The target was a MaoC family dehydratase from Haloarculaceae.

Target sequence: MESTGLDDNRINVGDRVTFSKTVSERDVKRFATASGDTNRLHLDEEYASQTRFGRRIVHGTLVCGLISAALARLPGVTIYLSQDLSFLKPAEVDDRLTAVCEVATDLGRNKYQLTTDVLDEDGDRLIEGQAAVLIDETPESGRVMVETLADS

Starting minibinder, the first parent: GEVTINVTVKEAEIIEKMLLLVSIENGGEPVSYMIKAGKPRPLGVLLKEDPDEKVTVIMPKALYKLLMKEIKEKGITTLEDVKKLVEKAKKKQ

Predicted starting complex, target first:
């Protein structure tokens, strides 16, 4: 008897992962501190109002972080190998953004190529790109089991 | 834990919009989920999805509970209903 066909395909071409959040002023300030990118374009509304953008915009690299969060939904341990991307439209502070990543190619040896888009609420694409990931097997749930067993 | 839901492409689109509504009404909380294709797609083929094709939506159990509550409370039945609710919620901030 075989129980195949129901439990052996963890990631297929066409699978899609999505992560959506509002990128708040607090997020931007925290990212500026953590990254060291304190460009006034992201932090100072009066300064930014005098630029071609007319308003503060989110760091392009912070917006890319949503791609990483989406990729983390893939089953297993997601190891981010490479990323090519283009910035098409700036995100404004407090925009709600959605990263959508779709498996486009199975590269073999647990490596996958995904398209990686970030969209705003109107459906405009802010980022287009491609990523490669390696998916390792989830560690044995010994850490989880230890917590469960310690219920005595 | 996670919940797995087998639905059509059309239903998945409705679910996606409802998850946006849930997020807006809960202070902009992050939303994350996965959609598995019903069949692996050919490499390099642009495929227009059949709205009746089956797909699998996978989401955290907590998110699923919020989704089911929203469906029940709002009486949501169509994508257009959801789109209107999303636009209304965005205006209220």
């Amino acid at each position: 008897m075989e129980s195949t066909g129901l439990d052996d395909n963890r990631i297929n071409v066409g699978d899609r992962v999505t992560f959506s959040k509002t990128v708040s002023e607090r997020d931007v300030k925290r990212f500026a501190t953590a990254s060291g990118d304190t460009n006034r374009l992201h932090l100072d509304e009066e300064y930014a109002s005098q630029t071609r953008f007319g308003r503060r915009i989110v760091h392009g690299t912070l917006v890319c972080g949503l791609i990483s969060a989406a990729l983390a939904r893939l089953p297993g341990v997601t190891i981010y190998l490479s990323q090519d991307l283009s910035f098409l439209k700036p995100a404004e502070v407090d925009d709600r953004l959605t990263a959508v990543c779709e498996v486009a190619t199975d590269l073999g040896r647990n490596k996958y190529q995904l398209t990686t888009d970030v969209l705003d609420e109107d459906g405009d694409r802010l980022i287009e790109g491609q990523a490669a990931v390696l998916i390792d097997e989830t560690p044995e749930s010994g850490r989880v089991m230890v917590e469960t067993l310690a219920d005595s | 834990g996670e919940v797995t839901i087998n639905v059509t492409v059309k239903e998945a689109e409705i679910i996606e919009k409802m998850l946006l509504l849930v997020s807006i009404e809960n202070g902009g909380e992050p939303v994350s989920y996965m959609i598995k294709a019903g069949k692996p797609r050919p490499l390099g083929v642009l495929l227009k999805e059949d709205p009746d094709e089956k797909v699998t939506v996978i989401m955290p159990k907590a998110l699923y509970k919020l989704l089911m509550k929203e469906i029940k409370e709002k009486g949501i039945t169509t994508l257009e209903d959801v789109k209107k609710l999303v636009e209304k919620a965005k205006k209220k901030q």

All structures and effects on binding were computed predictions, not measurements.

## Trial 1: E16D and K90R

The E16D/K90R variant was predicted to bind less strongly than the parent and was dropped. Binder Glu16, in helix 1, had formed a salt bridge with target Arg16, and binder Lys90, in helix 4, another with target Glu121. The variant could not be placed reliably on the target. Both mutations preserved charge, so side-chain reach or shape may have mattered, but their effects could not be separated.

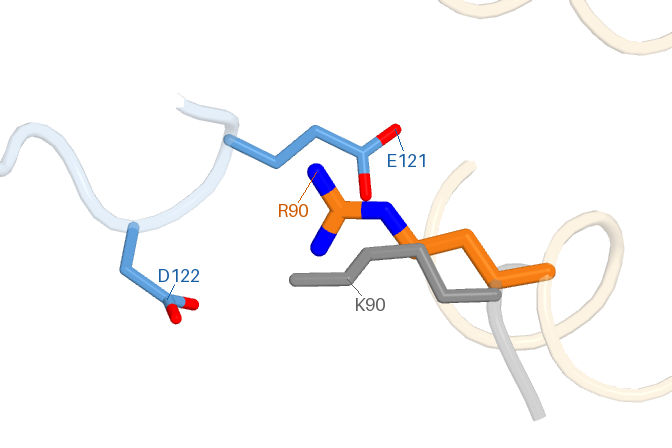
K90R with target Glu121 and Asp122, showing the old side chain in gray, the new one in orange and the target's residues in blue. Throughout, dashed lines are the polar contacts of just the one model drawn; the text goes by what most predictions agree on, which may be fewer bonds.

## Trial 2: R41F

Introducing R41F lowered the predicted affinity, and the parent stood. Arg41, in a binder loop, had shared a backbone hydrogen bond with target Val13. Phenylalanine could in principle make that bond too, and the variant's binding position was uncertain, so the contacts left the loss unexplained.

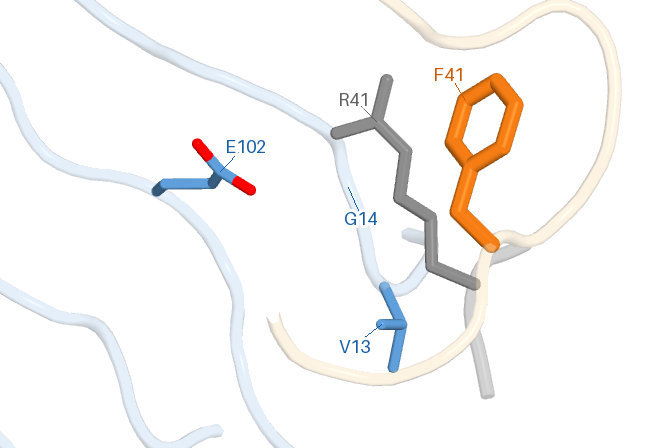
R41F with target Val13, Gly14 and Glu102.

## Trial 3: A37I

A37I pushed modelled binding downward and was not kept. Binder Ala37, in the loop after strand 2, had rested against target Gly14, its backbone hydrogen-bonded to target Asp15. No dependable complex emerged with isoleucine, perhaps because such a close approach left little room for a branched side chain.

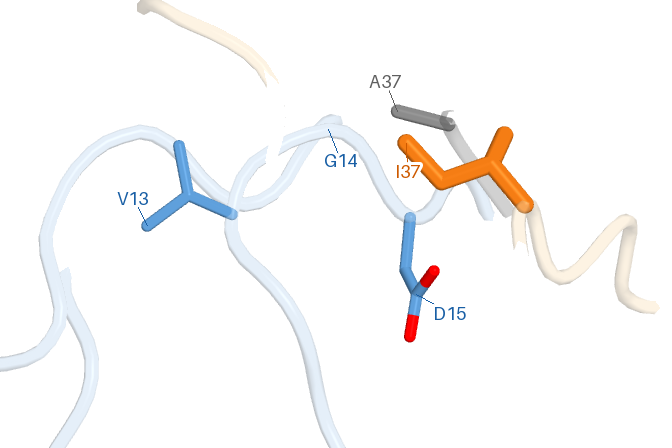
A37I with target Val13, Gly14 and Asp15.

## Trial 4: P30L

What P30L did was reduce predicted binding sharply, so proline stayed. Binder Pro30, in the loop leading into strand 2, had lain against target Phe19 and Lys21, whereas the variant had no well-defined placement. Leucine is also nonpolar, which suggested that the ring's compact shape or its restraint on the backbone mattered.

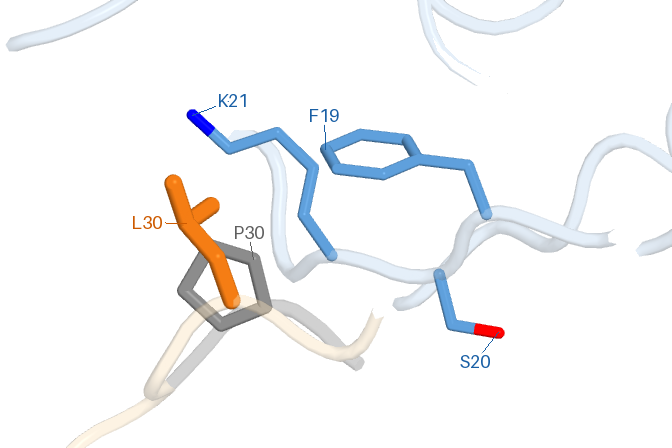
P30L with target Phe19, Ser20 and Lys21.

## Trial 5: K36E

Relative to the parent, K36E was predicted to be detrimental and was discarded. Lys36, on binder strand 2, had formed a salt bridge with target Asp15 and a hydrogen bond to the backbone of target Arg10. The variant's contacts could not be trusted, but glutamate would be expected to repel that aspartate and could not donate the hydrogen bond.

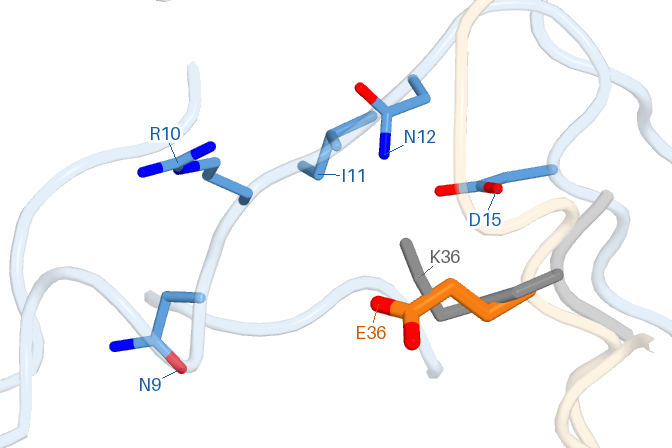
K36E with target Asn9, Arg10, Ile11, Asn12 and Asp15.

## Trial 6: Y33W

In the predictions, Y33W appeared to boost binding, and the variant became the parent. Like the tyrosine before it, Trp33 on binder strand 2 paired its backbone with target Thr18 and packed against that residue. The binder shifted, losing the packing of its Leu20 against target Arg96 and its Lys90 against target Glu121, along with the hydrogen bond from its Ser32 to target Thr18. The larger ring may have covered the threonine better, though the contacts did not explain the gain.

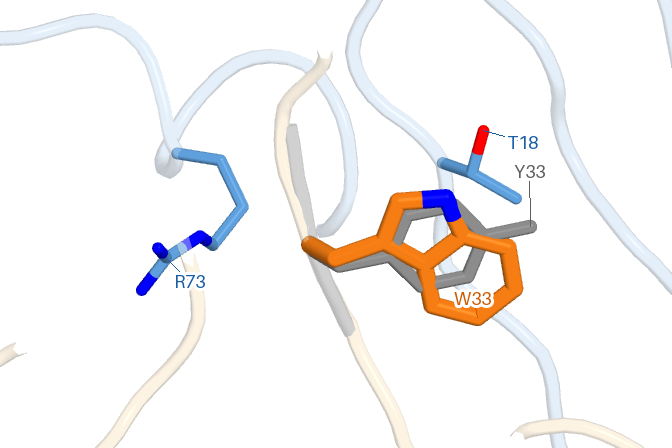
Y33W with target Thr18 and Arg73.

## Trial 7: E2K and I35V

The E2K/I35V variant was computed to bind more strongly than the parent, and both mutations were carried forward. Glu2, on binder strand 1, had formed a salt bridge with target Arg73; the lysine only grazed target Asp8 and Ser152. On binder strand 2, Val35 kept isoleucine's backbone pairing with target Arg16 and added packing against it.

The binder moved again, and its Pro60 left target Arg73. Its Ser32 regained the bond to target Thr18, its Gly1 hydrogen-bonded to target Glu147, and its Val31 met target Leu149. Engaging this C-terminal tail of the target plausibly helped, but neither mutation could be credited alone.

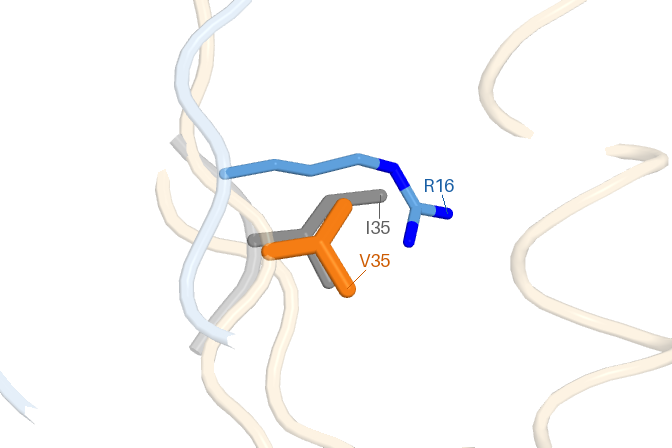
I35V with target Arg16.

## Trial 8: E29R

Introducing E29R lowered the computed affinity, so the parent was retained. Glu29, in a binder loop, had touched target Leu149 and hydrogen-bonded through its backbone to target Arg96. Arginine kept only the leucine contact, and binder Gly28 also lost its bond to target Arg96. Repulsion between the arginines may have unsettled the loop, outweighing new contacts from binder Ile24 and Gly44.

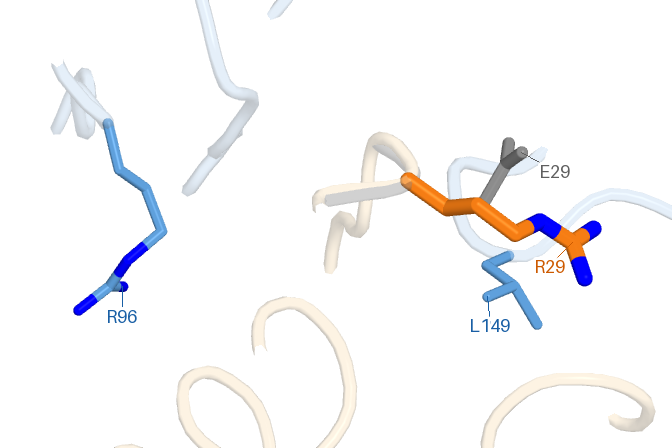
E29R with target Arg96 and Leu149.

## Trial 9: K90L

K90L moved predicted binding neither up nor down to any clear degree and was not adopted. Lys90, in binder helix 4, had by then been packing against target Glu121 and forming a salt bridge with target Asp122. Leucine made no lasting contact, while binder Ile24 gained packing against target Arg96. The salt bridge therefore seemed dispensable in this parent.

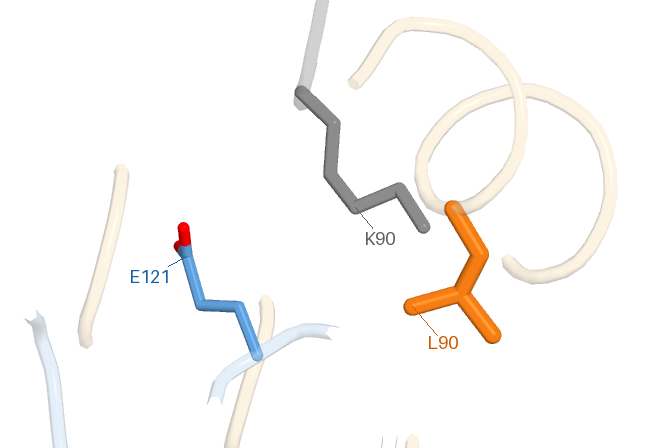
K90L with target Glu121, the old binder superimposed on the new pose.

## Trial 10: L63N

The effect of L63N was a large reduction in modelled binding, and it was rejected. Leu63, in binder helix 3, had packed against target Leu149, whereas asparagine held no stable contact. The binder shifted, its Val31 also leaving target Leu149 and its Gly1 releasing target Glu147. A polar amide probably disrupted the hydrophobic patch that held the target's tail.

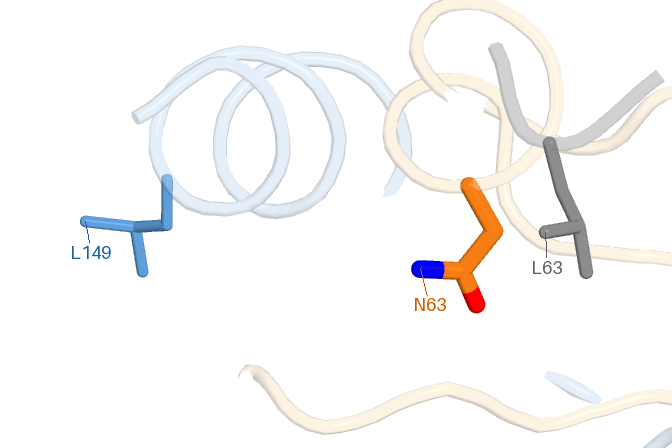
L63N with target Leu149.

## Trial 11: V31L and K61Y

Together, V31L and K61Y were predicted to be strongly detrimental, and neither was kept. On binder strand 2, Leu31 preserved valine's backbone pairing with target Ser20 but lost its packing against target Leu149. In binder helix 3, Lys61 had only brushed target Glu147, and tyrosine found no steady partner. The binder shifted, and its Gly1 and Ser32 lost contacts with the target's tail. This trial could not apportion the loss between the mutations.

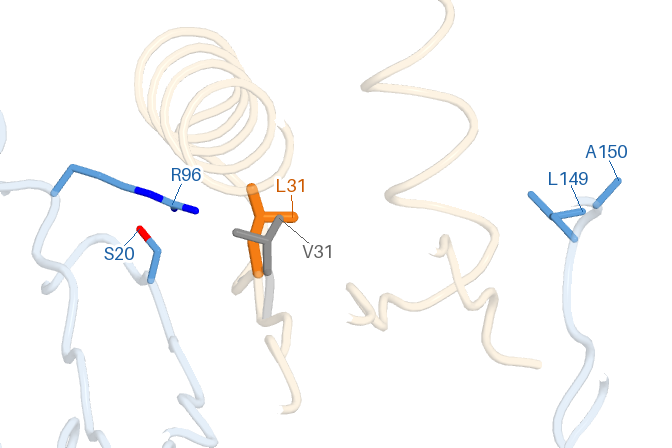
V31L with target Ser20, Arg96, Leu149 and Ala150.

## Trial 12: V31F

As modelled, V31F appeared to compromise binding severely, leaving the parent in place. Binder Phe31 still paired with target Ser20 but no longer packed against target Leu149. The tail's backbone left binder Ser32 and paired with binder Lys2 and Thr4 instead. The ring was probably too bulky for the space that valine had shared with the target's leucine.

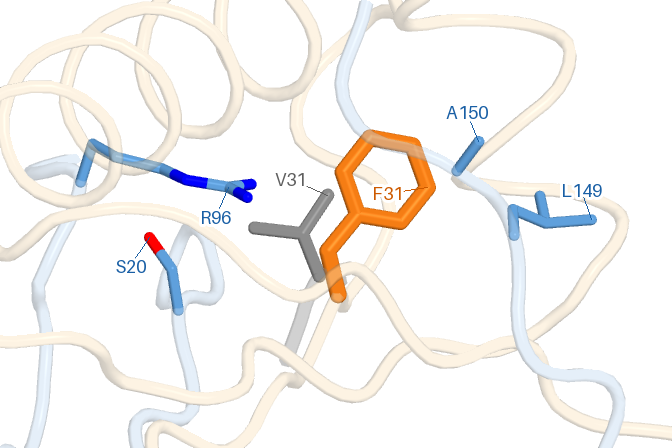
V31F with target Ser20, Arg96, Leu149 and Ala150.

## Trial 13: V31D

The V31D variant was predicted to bind far less strongly than the parent and was set aside. Binder Asp31 kept the backbone bond to target Ser20 and gained a salt bridge with target Arg96, but gave up target Leu149. The pose changed, and the tail again moved toward binder strand 1. The new charge pair apparently could not replace the nonpolar packing.

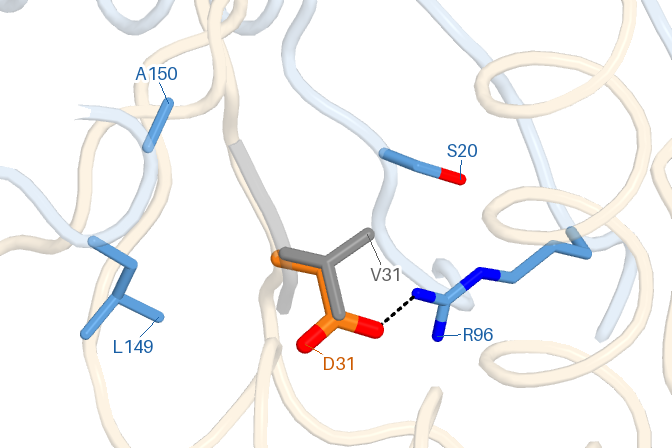
V31D with target Ser20, Arg96, Leu149 and Ala150.

## Trial 14: V31Y

Introducing V31Y greatly lowered the expected affinity, so valine remained. Binder Tyr31 held the backbone bond to target Ser20 but lost target Leu149, and in the shifted complex binder Ser32 lost its bonds to target Thr18 and Leu149. Every replacement tried here had forfeited the leucine packing, suggesting that the site needed a side chain both small and hydrophobic.

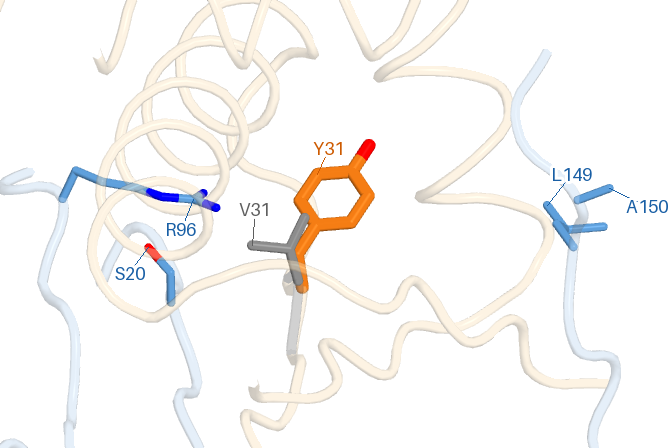
V31Y with target Ser20, Arg96, Leu149 and Ala150.

## Trial 15: P40G

P40G pushed predicted binding upward and was carried into the parent. Pro40, in a binder loop, had made no persistent contact, and glycine only skimmed target Val13. Binder Leu43 replaced binder Val35 in packing against target Arg16, while binder Arg41 stopped packing against target Val13. The benefit was probably indirect, with a more flexible backbone letting the loop resettle.

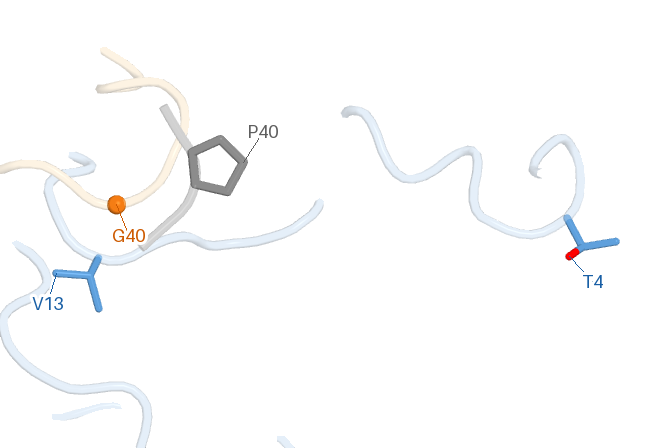
P40G with target Thr4 and Val13.

## Trial 16: T56N

Relative to the parent, T56N was predicted to be about neutral and was not retained. Thr56, on binder strand 3, had no regular contact with the target, and asparagine scarcely reached target Asp8. The salt bridge from binder Lys90 to target Asp122 disappeared, again with no evident cost.

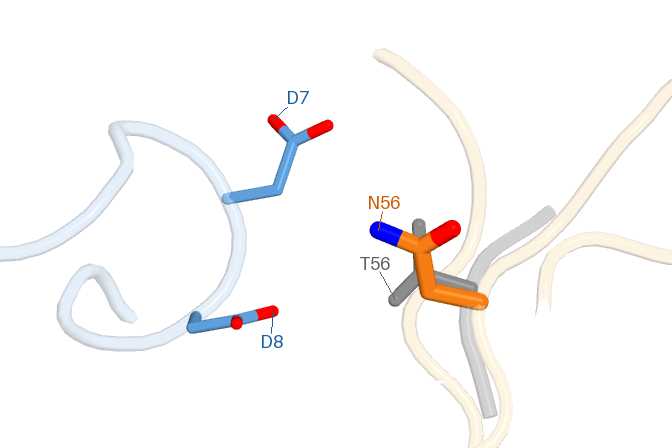
T56N with target Asp7 and Asp8.

## The final design

The best design came from trial 15 and carried E2K, Y33W, I35V and P40G. It was predicted to bind far better than the starting design, with a confidently modelled interface.

Final sequence: GKVTINVTVKEAEIIEKMLLLVSIENGGEPVSWMVKAGKGRPLGVLLKEDPDEKVTVIMPKALYKLLMKEIKEKGITTLEDVKKLVEKAKKKQ

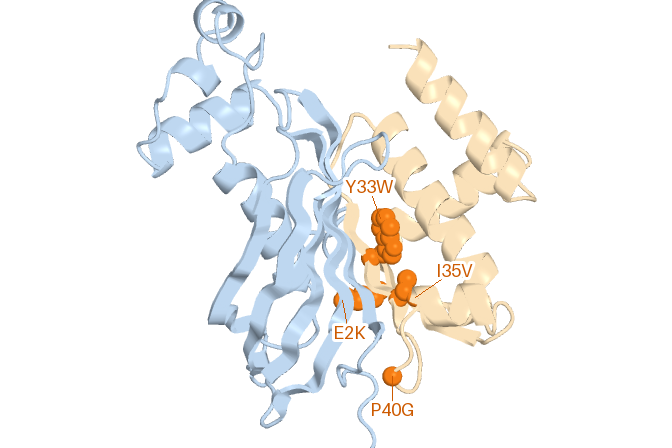
The whole final complex, with the target in pale blue, the binder in pale orange and side chains that differ from the start as orange spheres.

## What the predictions favored

The predictions favored a binder whose strand 2 paired through its backbone at positions 31, 33 and 35 with target Ser20, Thr18 and Arg16. Along this stretch of the binder, they preferred proline at 30, tryptophan over tyrosine at 33, a positive lysine at 36 facing target Asp15, and a small alanine at 37, followed by a flexible glycine at 40. Binder Lys2 and Val35 were supported only as a pair.

They also favored a hydrophobic seat for target Leu149, with a compact valine at binder position 31 and leucine at 63. Binder Pro60 and Leu66 lined the same site but were never varied. The changes to avoid were bulk or charge at binder position 31, a polar residue at 63 and leucine at 30, which brought the largest predicted losses, followed by reversed charges at 29 or 36, isoleucine at 37, phenylalanine at 41 and the E16D/K90R pair. Salt bridges varied in worth: the one from binder Lys90 appeared expendable, and a new one to target Arg96 did not make up for losing the packing against target Leu149.